# Side-chain requirements of a minibinder against a RusA endonuclease

A phenylalanine near the N terminus of the target, a RusA family crossover junction endodeoxyribonuclease, offered both an aromatic ring for packing and a strand backbone for hydrogen bonding. A 78-residue minibinder laid its fourth helix across this residue and the neighbouring strands.

Target sequence: MTKQFFLPGPPPTTTDQEKRIGVSKKTGKPYVYADDNLRRAKVYFRDSLAAHQLPAPLDGGVRLIVKWLFPLPADGSHHSGEYKLTKPDTDNLQKALKDTMTRLGFWKDDAQVCSEVSEKFWSDIPGIFIHLEDLS

Starting binder: MSKEELKAEIRRRLKAVPNDRETMIAVFKEIIAMAKQDPEYEDIYRLLRQGLEELEAGEDPRQVKKVAIVQLKHGFPR

Predicted complex (target, then binder):
Amino acid sequence: MTKQFFLPGPPPTTTDQEKRIGVSKKTGKPYVYADDNLRRAKVYFRDSLAAHQLPAPLDGGVRLIVKWLFPLPADGSHHSGEYKLTKPDTDNLQKALKDTMTRLGFWKDDAQVCSEVSEKFWSDIPGIFIHLEDLS
Amino acid sequence: MSKEELKAEIRRRLKAVPNDRETMIAVFKEIIAMAKQDPEYEDIYRLLRQGLEELEAGEDPRQVKKVAIVQLKHGFPR
């Protein structure tokens, strides 16, 4: 089985740190809150991937090829097709994606992903391209 | 016409096509014929054949179009 699909909308642009510490104006005590961008990214993965869920989890070796397509900067500093050479890091992106795909039942255990490619680009087509291949 | 020029022309046609199935199938058949003209375009031909098969099997035309455009721009999986 081989399946290719595209998740529209900009990929996450930060690897941090979207957990922030605020100080209550009334009490002076610190509190922790999640950055809106991180929260939106998690919702994006879950909602976008749900449309592509499989009838049953893959139970053999999996090849996963992912192309992360980041929107072009407004200042024209990059062009469509260039590799993105700045954060976020591909390992962080892949971890977030695979964690969500595991929860949505694409496979039983992400250890099954034994062949993996991750690329980051600047693109006029923002989104995430996913190639999912059952190697058994 | 260079291979990169062909890829760009095919992307332009795909971006312009309405998302209805019948029109998308017709356009895929046209661009497949363009890619068939030279063995150097074999990878483009195979990509477009895969897309046409998916369209005929009932896959979402919007998804099939986006996958093809992305692959023509950002490379093909092995």
């Amino acid at each position: 089985m081989t399946k290719q699909f595209f998740l529209p909308g900009p990929p996450p642009t930060t690897t941090d740190q979207e957990k922030r510490i605020g100080v209550s104006k009334k009490t002076g005590k610190p509190y922790v809150y999640a950055d809106d961008n991180l929260r939106r990214a998690k919702v994006y993965f879950r909602d976008s991937l749900a449309a592509h869920q499989l009838p049953a989890p893959l139970d053999g070796g999996v090849r996963l090829i992912v192309k992360w397509l980041f929107p072009l900067p407004a200042d024209g500093s990059h062009h469509s097709g260039e590799y993105k050479l700045t954060k976020p890091d591909t390992d962080n992106l892949q971890k977030a994606l695979k964690d969500t795909m595991t929860r949505l039942g694409f496979w039983k255990d992400d250890a099954q992903v034994c062949s993996e490619v991750s690329e980051k680009f600047w693109s006029d087509i923002p989104g995430i391209f996913i190639h999912l291949e059952d190697l058994s | 016409m260079s291979k990169e020029e062909l890829k760009a022309e095919i992307r332009r046609r795909l971006k312009a096509v309405p998302n209805d199935r019948e029109t998308m199938i017709a356009v895929f058949k046209e661009i497949i014929a363009m890619a068939k003209q030279d063995p150097e375009y074999e990878d483009i031909y195979r990509l477009l054949r895969q897309g046409l098969e998916e369209l005929e099997a009932g896959e979402d035309p919007r998804q099939v179009k986006k996958v093809a455009i992305v692959q023509l721009k950002h490379g093909f999986p092995r």

All structures were computer models, and all effects on binding were predicted from them rather than measured. Each round mutated the best design so far, termed the reference.

## Around the target's first strand and loops

Round 1 combined Q50H, at a helix 3 position without stable contacts, with Q63N, whose glutamine hydrogen-bonded to the backbone of target F6 and lay against F6 and H52. The pair merited attention because it improved predicted binding, and it became the reference. N63 kept the backbone bond, H50 met target T2 and Q4, and binder E59 paired with target K3, suggesting a benefit from covering more of this strand.

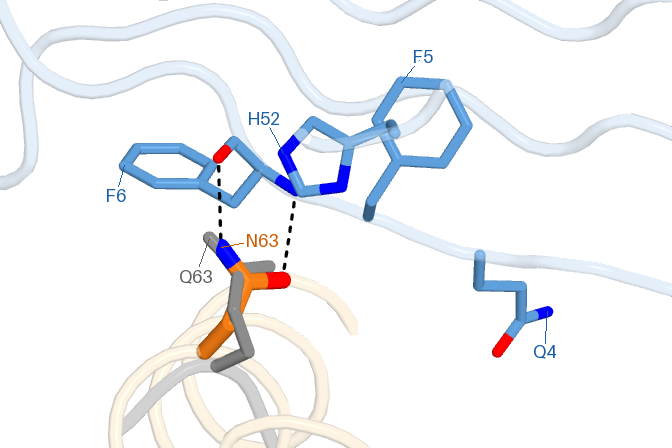
Q63N is shown with target Q4, F5, F6 and H52, with the old side chain gray, the new one orange and target residues blue. Only one of the repeated predictions is pictured each time, with dashes for its possible hydrogen bonds; the text follows the consensus of the predictions, so the two can differ.

Round 2 examined K15R on helix 1, where lysine had no lasting partner. The predicted result was parity with the reference, which stood. Arginine formed a salt bridge to target D124, perhaps too solvent-exposed to add much.

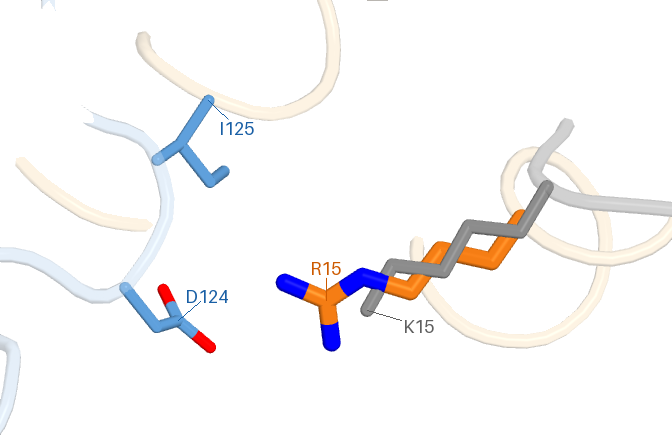
K15R is shown with target D124 and I125.

Round 3 introduced K73M, replacing a lysine paired with target D124, and R78Q, at the unengaged C terminus. The binder was predicted to grip better, and both were kept. M73 grazed target S80 and D124, and Q78 grazed target R63. Binder K15 took over the salt bridge, while I69 replaced V70 against target I125; this rearrangement may have helped.

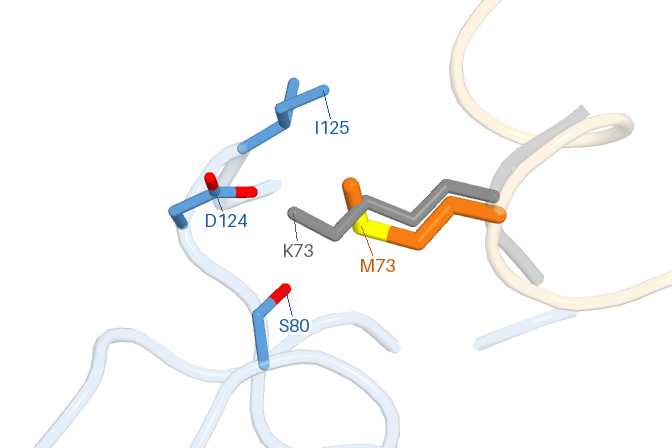
K73M is shown with target S80, D124 and I125.

Round 4 made N63H and G75S, at residues bonded respectively to target F6 and K67. The variant was expected to bind far less avidly and was discarded. It could not be placed reliably on the target, so no contacts explained the loss.

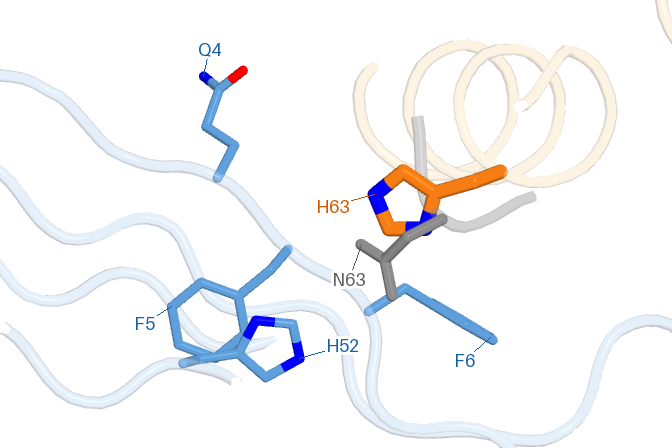
N63H is shown with target Q4, F5, F6 and H52.

Round 5 paired K15R, at the bridge to target D124, with H74E. The histidine had nestled among target L69, G81, F121 and S123, hydrogen-bonding to S123 and, through its backbone, to K67. The mutations produced looser predicted binding and were dropped. R15 kept the bridge and reached target I125, but E74 merely brushed G81. Since K15R had earlier been neutral, exchanging a ring for a carboxylate in this partly hydrophobic pocket was the likelier cause.

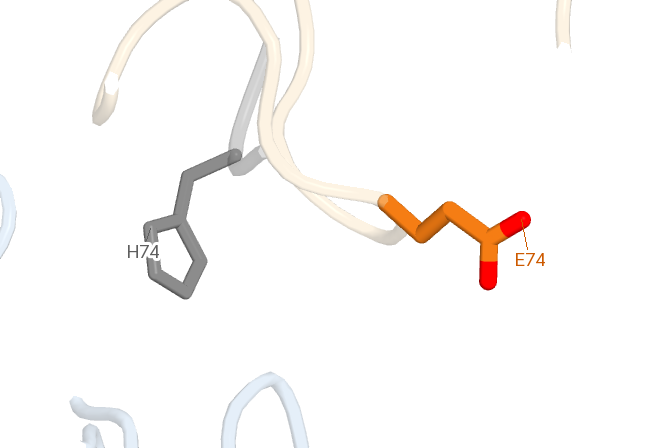
H74E is shown with the old binder laid onto the new pose and no target residue near enough to draw.

## The supporting helices and the face of helix 4

Round 6 combined A33E, at a helix 2 position without target contacts, with E54A on helix 3, where glutamate skimmed target K3 and Q4. Benchmarked against the reference, the variant ranked higher for predicted binding and replaced it. Neither new residue engaged the target, leaving the gain unexplained.

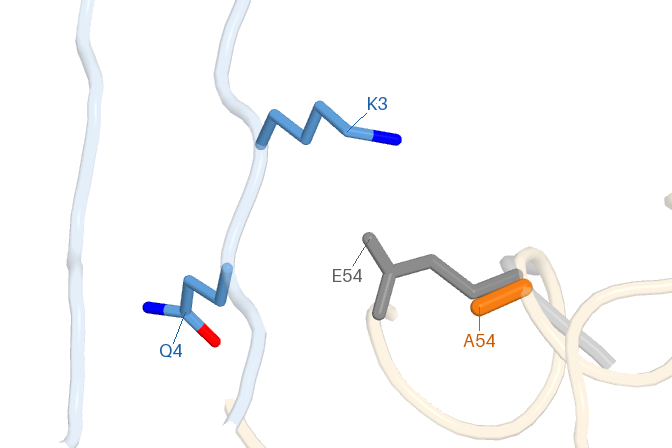
E54A is shown with target K3 and Q4.

Round 7 joined V27L, outside the interface, to V70A, whose valine rested on target F6, L69 and F129. The pair was notable for leaving predicted binding about level, and was not retained. L27 remained unengaged, while A70 lost target L69 but still met both phenylalanines, which apparently sufficed.

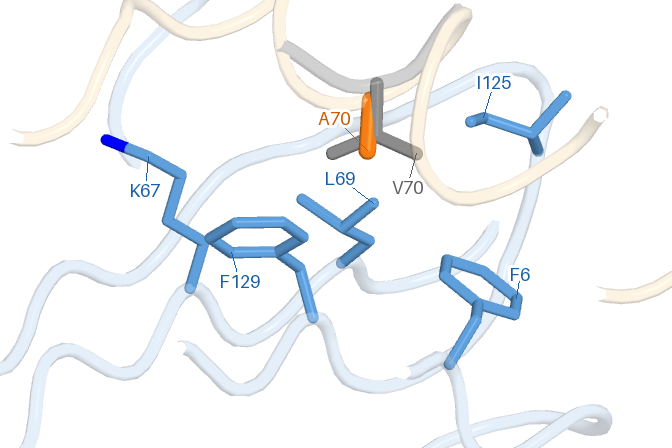
V70A is shown with target F6, K67, L69, I125 and F129.

Round 8 examined V67I, at a valine seated on target Q4, F5 and F129, with Q78Y, at the glancing contact with target R63. The result was a large predicted loss, and the reference stood. Y78 leaned on R63, but I67 lost F129, and binder H50 and N63 lost their packing on target Q4 and F6. The extra methylene at 67 may have wedged the surfaces apart, although tyrosine could also have contributed.

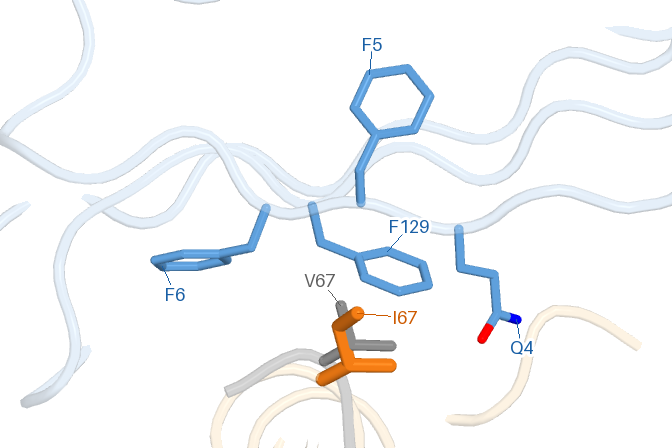
V67I is shown with target Q4, F5, F6 and F129.

Round 9 made H50L, where histidine covered target T2 and Q4, and the reversion N63Q, opposite target F6. The modelled grip was worse, so neither was kept. Q63 retained the backbone bond and regained target H52, whereas L50 scarcely reached T2 and Q4. Poorer coverage of the strand's beginning was one possible cause.

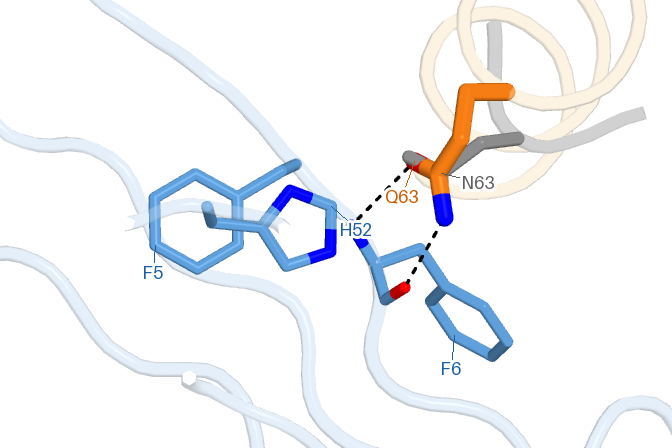
N63Q is shown with target F5, F6 and H52.

Round 10 tested V67F alone, at the contact with target Q4, F5 and F129. The variant was expected to bind less avidly and was set aside. Phenylalanine met the same residues and no others, suggesting, like round 8, that the space suited a small side chain.

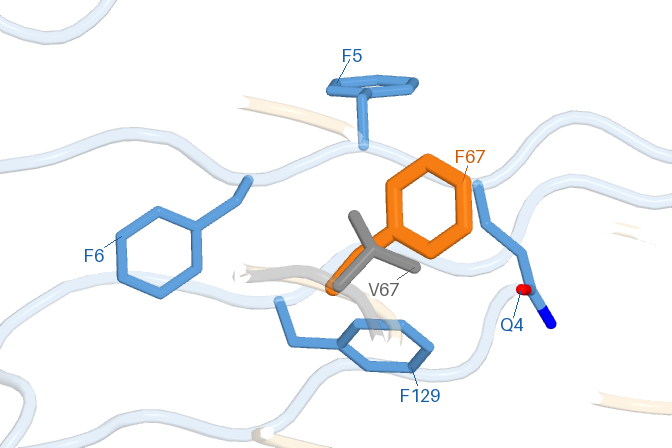
V67F is shown with target Q4, F5, F6 and F129.

## Opposite target F129 and I125

Round 11 made Q71N, shortening a glutamine that hydrogen-bonded to target Q4 and lay on F129. This produced far looser predicted binding, and glutamine stayed. N71 kept F129 but missed Q4, and binder H50 and N63 lost packing on the first strand. The shorter amide probably fitted the gap poorly.

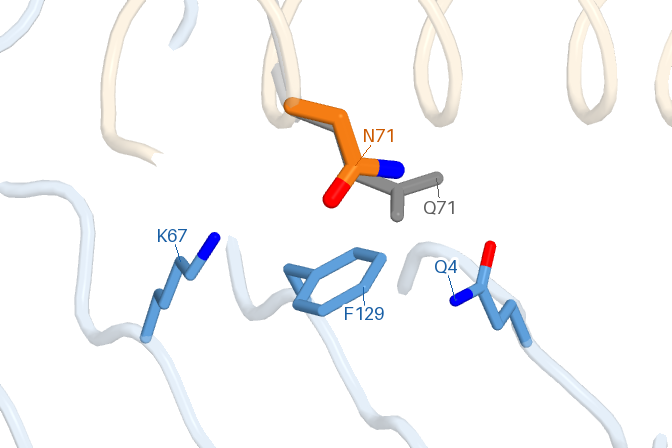
Q71N is shown with target Q4, K67 and F129.

Round 12 introduced I69L where the binder touched target I125. It ranked above the reference for predicted binding and was adopted. Leucine had the same single partner, so the contacts gave no explanation, though it generally suits helices better than β-branched isoleucine does.

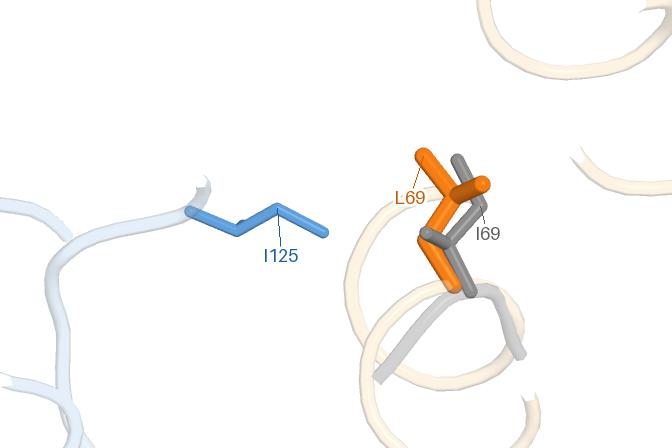
I69L is shown with target I125.

Round 13 combined E59L, at a loop residue skimming target K3 and Q4, with Q71H, at the contact with target Q4 and F129. The pair was instructive because it severely impaired predicted binding, and it was rejected. L59 found no partner. H71 kept both contacts, yet binder H50 left target T2 and Q4, and N63 shifted its packing from target F6 to F5. The rigid ring may have preserved its bond at the expense of the surrounding fit.

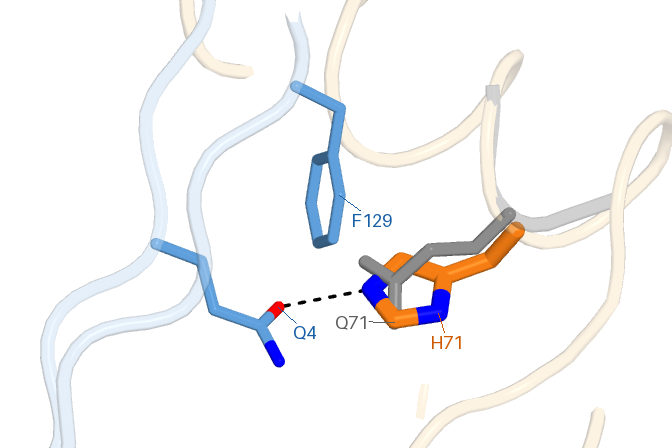
Q71H is shown with target Q4 and F129.

Round 14 revisited Q71N, opposite the same two target residues, alongside E56Q at a non-contacting helix 3 position. The result was a predicted loss, leaving the reference unchanged. Q56 made no contact and N71 did bond to target Q4, but binder H50 lost target T2 and Q4, and V67 lost target F129. Glutamine's geometry thus seemed to matter beyond the bond itself.

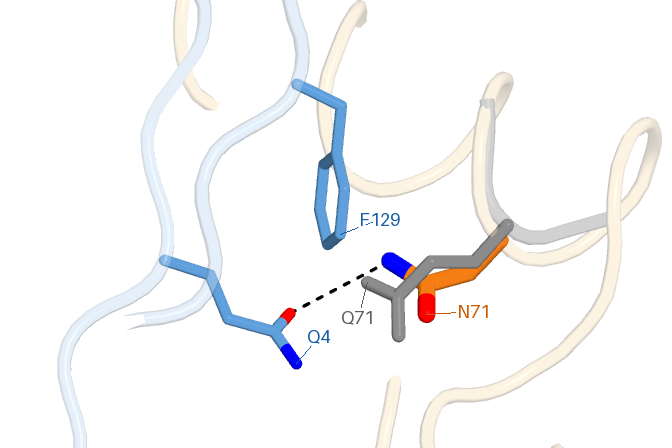
Q71N is shown with target Q4 and F129.

## The binder's tail and the flanks of the site

Round 15 made P77T, where proline rested on target I65, F129 and H131. With threonine, the binder was predicted to grip better, and the mutation was carried forward. T77 preserved that packing and added hydrogen bonds to target Q4 and H131, the probable source of the gain, since proline cannot donate any.

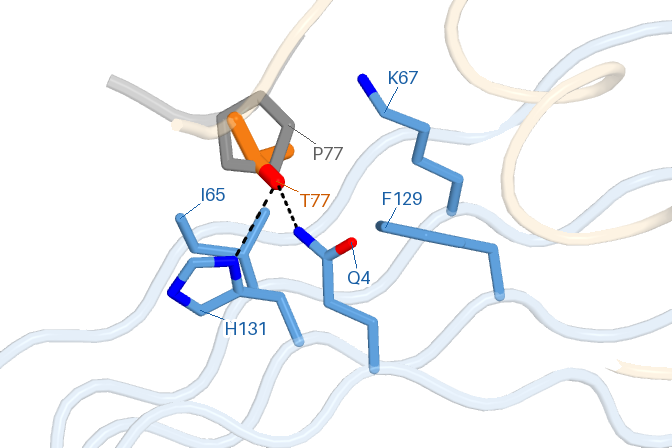
P77T is shown with target Q4, I65, K67, F129 and H131.

Round 16 combined K15R and K66L, replacing lysines that respectively paired with target D124 and lay on target F6. The variant was expected to bind more avidly and became the reference. Both contacts persisted. Leucine plausibly suited the aromatic ring better than a charged chain did, although K15R had been tested alone only in an earlier background and could have contributed.

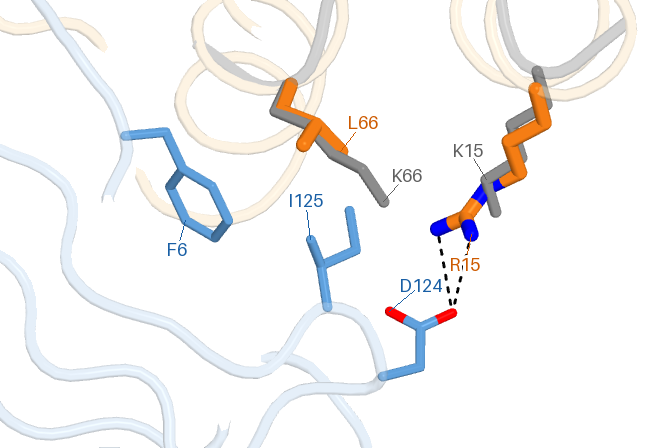
K66L and K15R are shown with target F6, D124 and I125.

Round 17 paired N63H, at the bond to target F6, with H74T, in the pocket formed by target L69, G81, F121 and S123. The pair produced much looser predicted binding and was discarded. The binder shifted: H63 kept the backbone bond but packed against target F5 and H52, T74 only grazed target S80 and G81, and binder G75 and T77 each lost a hydrogen bond. Threonine was probably too small for the pocket, though N63H had also figured in round 4's large loss.

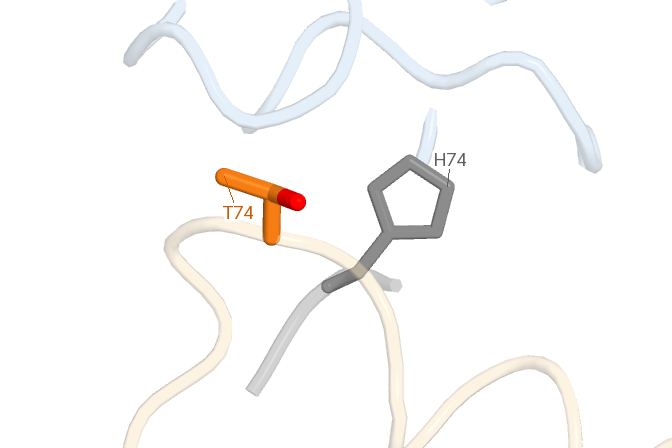
H74T is shown with the old binder superimposed on the new pose and no target residue close enough to draw.

## The interface as a whole

The round 16 design was the best overall, ranking far above the start for predicted binding. It carried K15R, A33E, Q50H, E54A, Q63N, K66L, I69L, K73M, P77T and R78Q.

Final binder: MSKEELKAEIRRRLRAVPNDRETMIAVFKEIIEMAKQDPEYEDIYRLLRHGLEALEAGEDPRNVKLVALVQLMHGFTQ

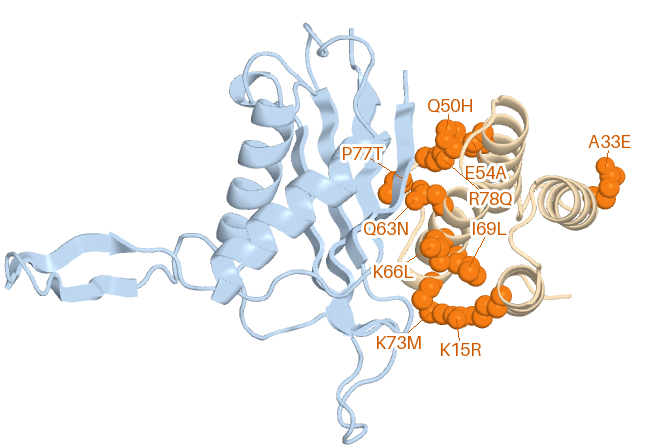
The final complex is shown with the target pale blue, the binder pale orange and side chains differing from the start as orange spheres.

The predictions favored a compact aliphatic face on helix 4: leucine at 66 against target F6, valine at 67 against Q4 and F5, leucine at 69 against I125, and valine or alanine at 70 against F6 and F129. Around it they favored closely fitted polar groups: binder N63 at the target F6 backbone, Q71 at target Q4, H74 in the pocket by target F121 and S123, and T77 at target Q4 and H131. The backbone of binder G75 bonded to target K67, and a basic residue at 15 paired with target D124.

They disfavored enlarging binder V67, shortening Q71 and, most likely, replacing H74 with an acidic or small residue. Histidine at 63 or 71, serine at 75 and leucine at 50 also warranted caution, although each was seen only alongside another mutation.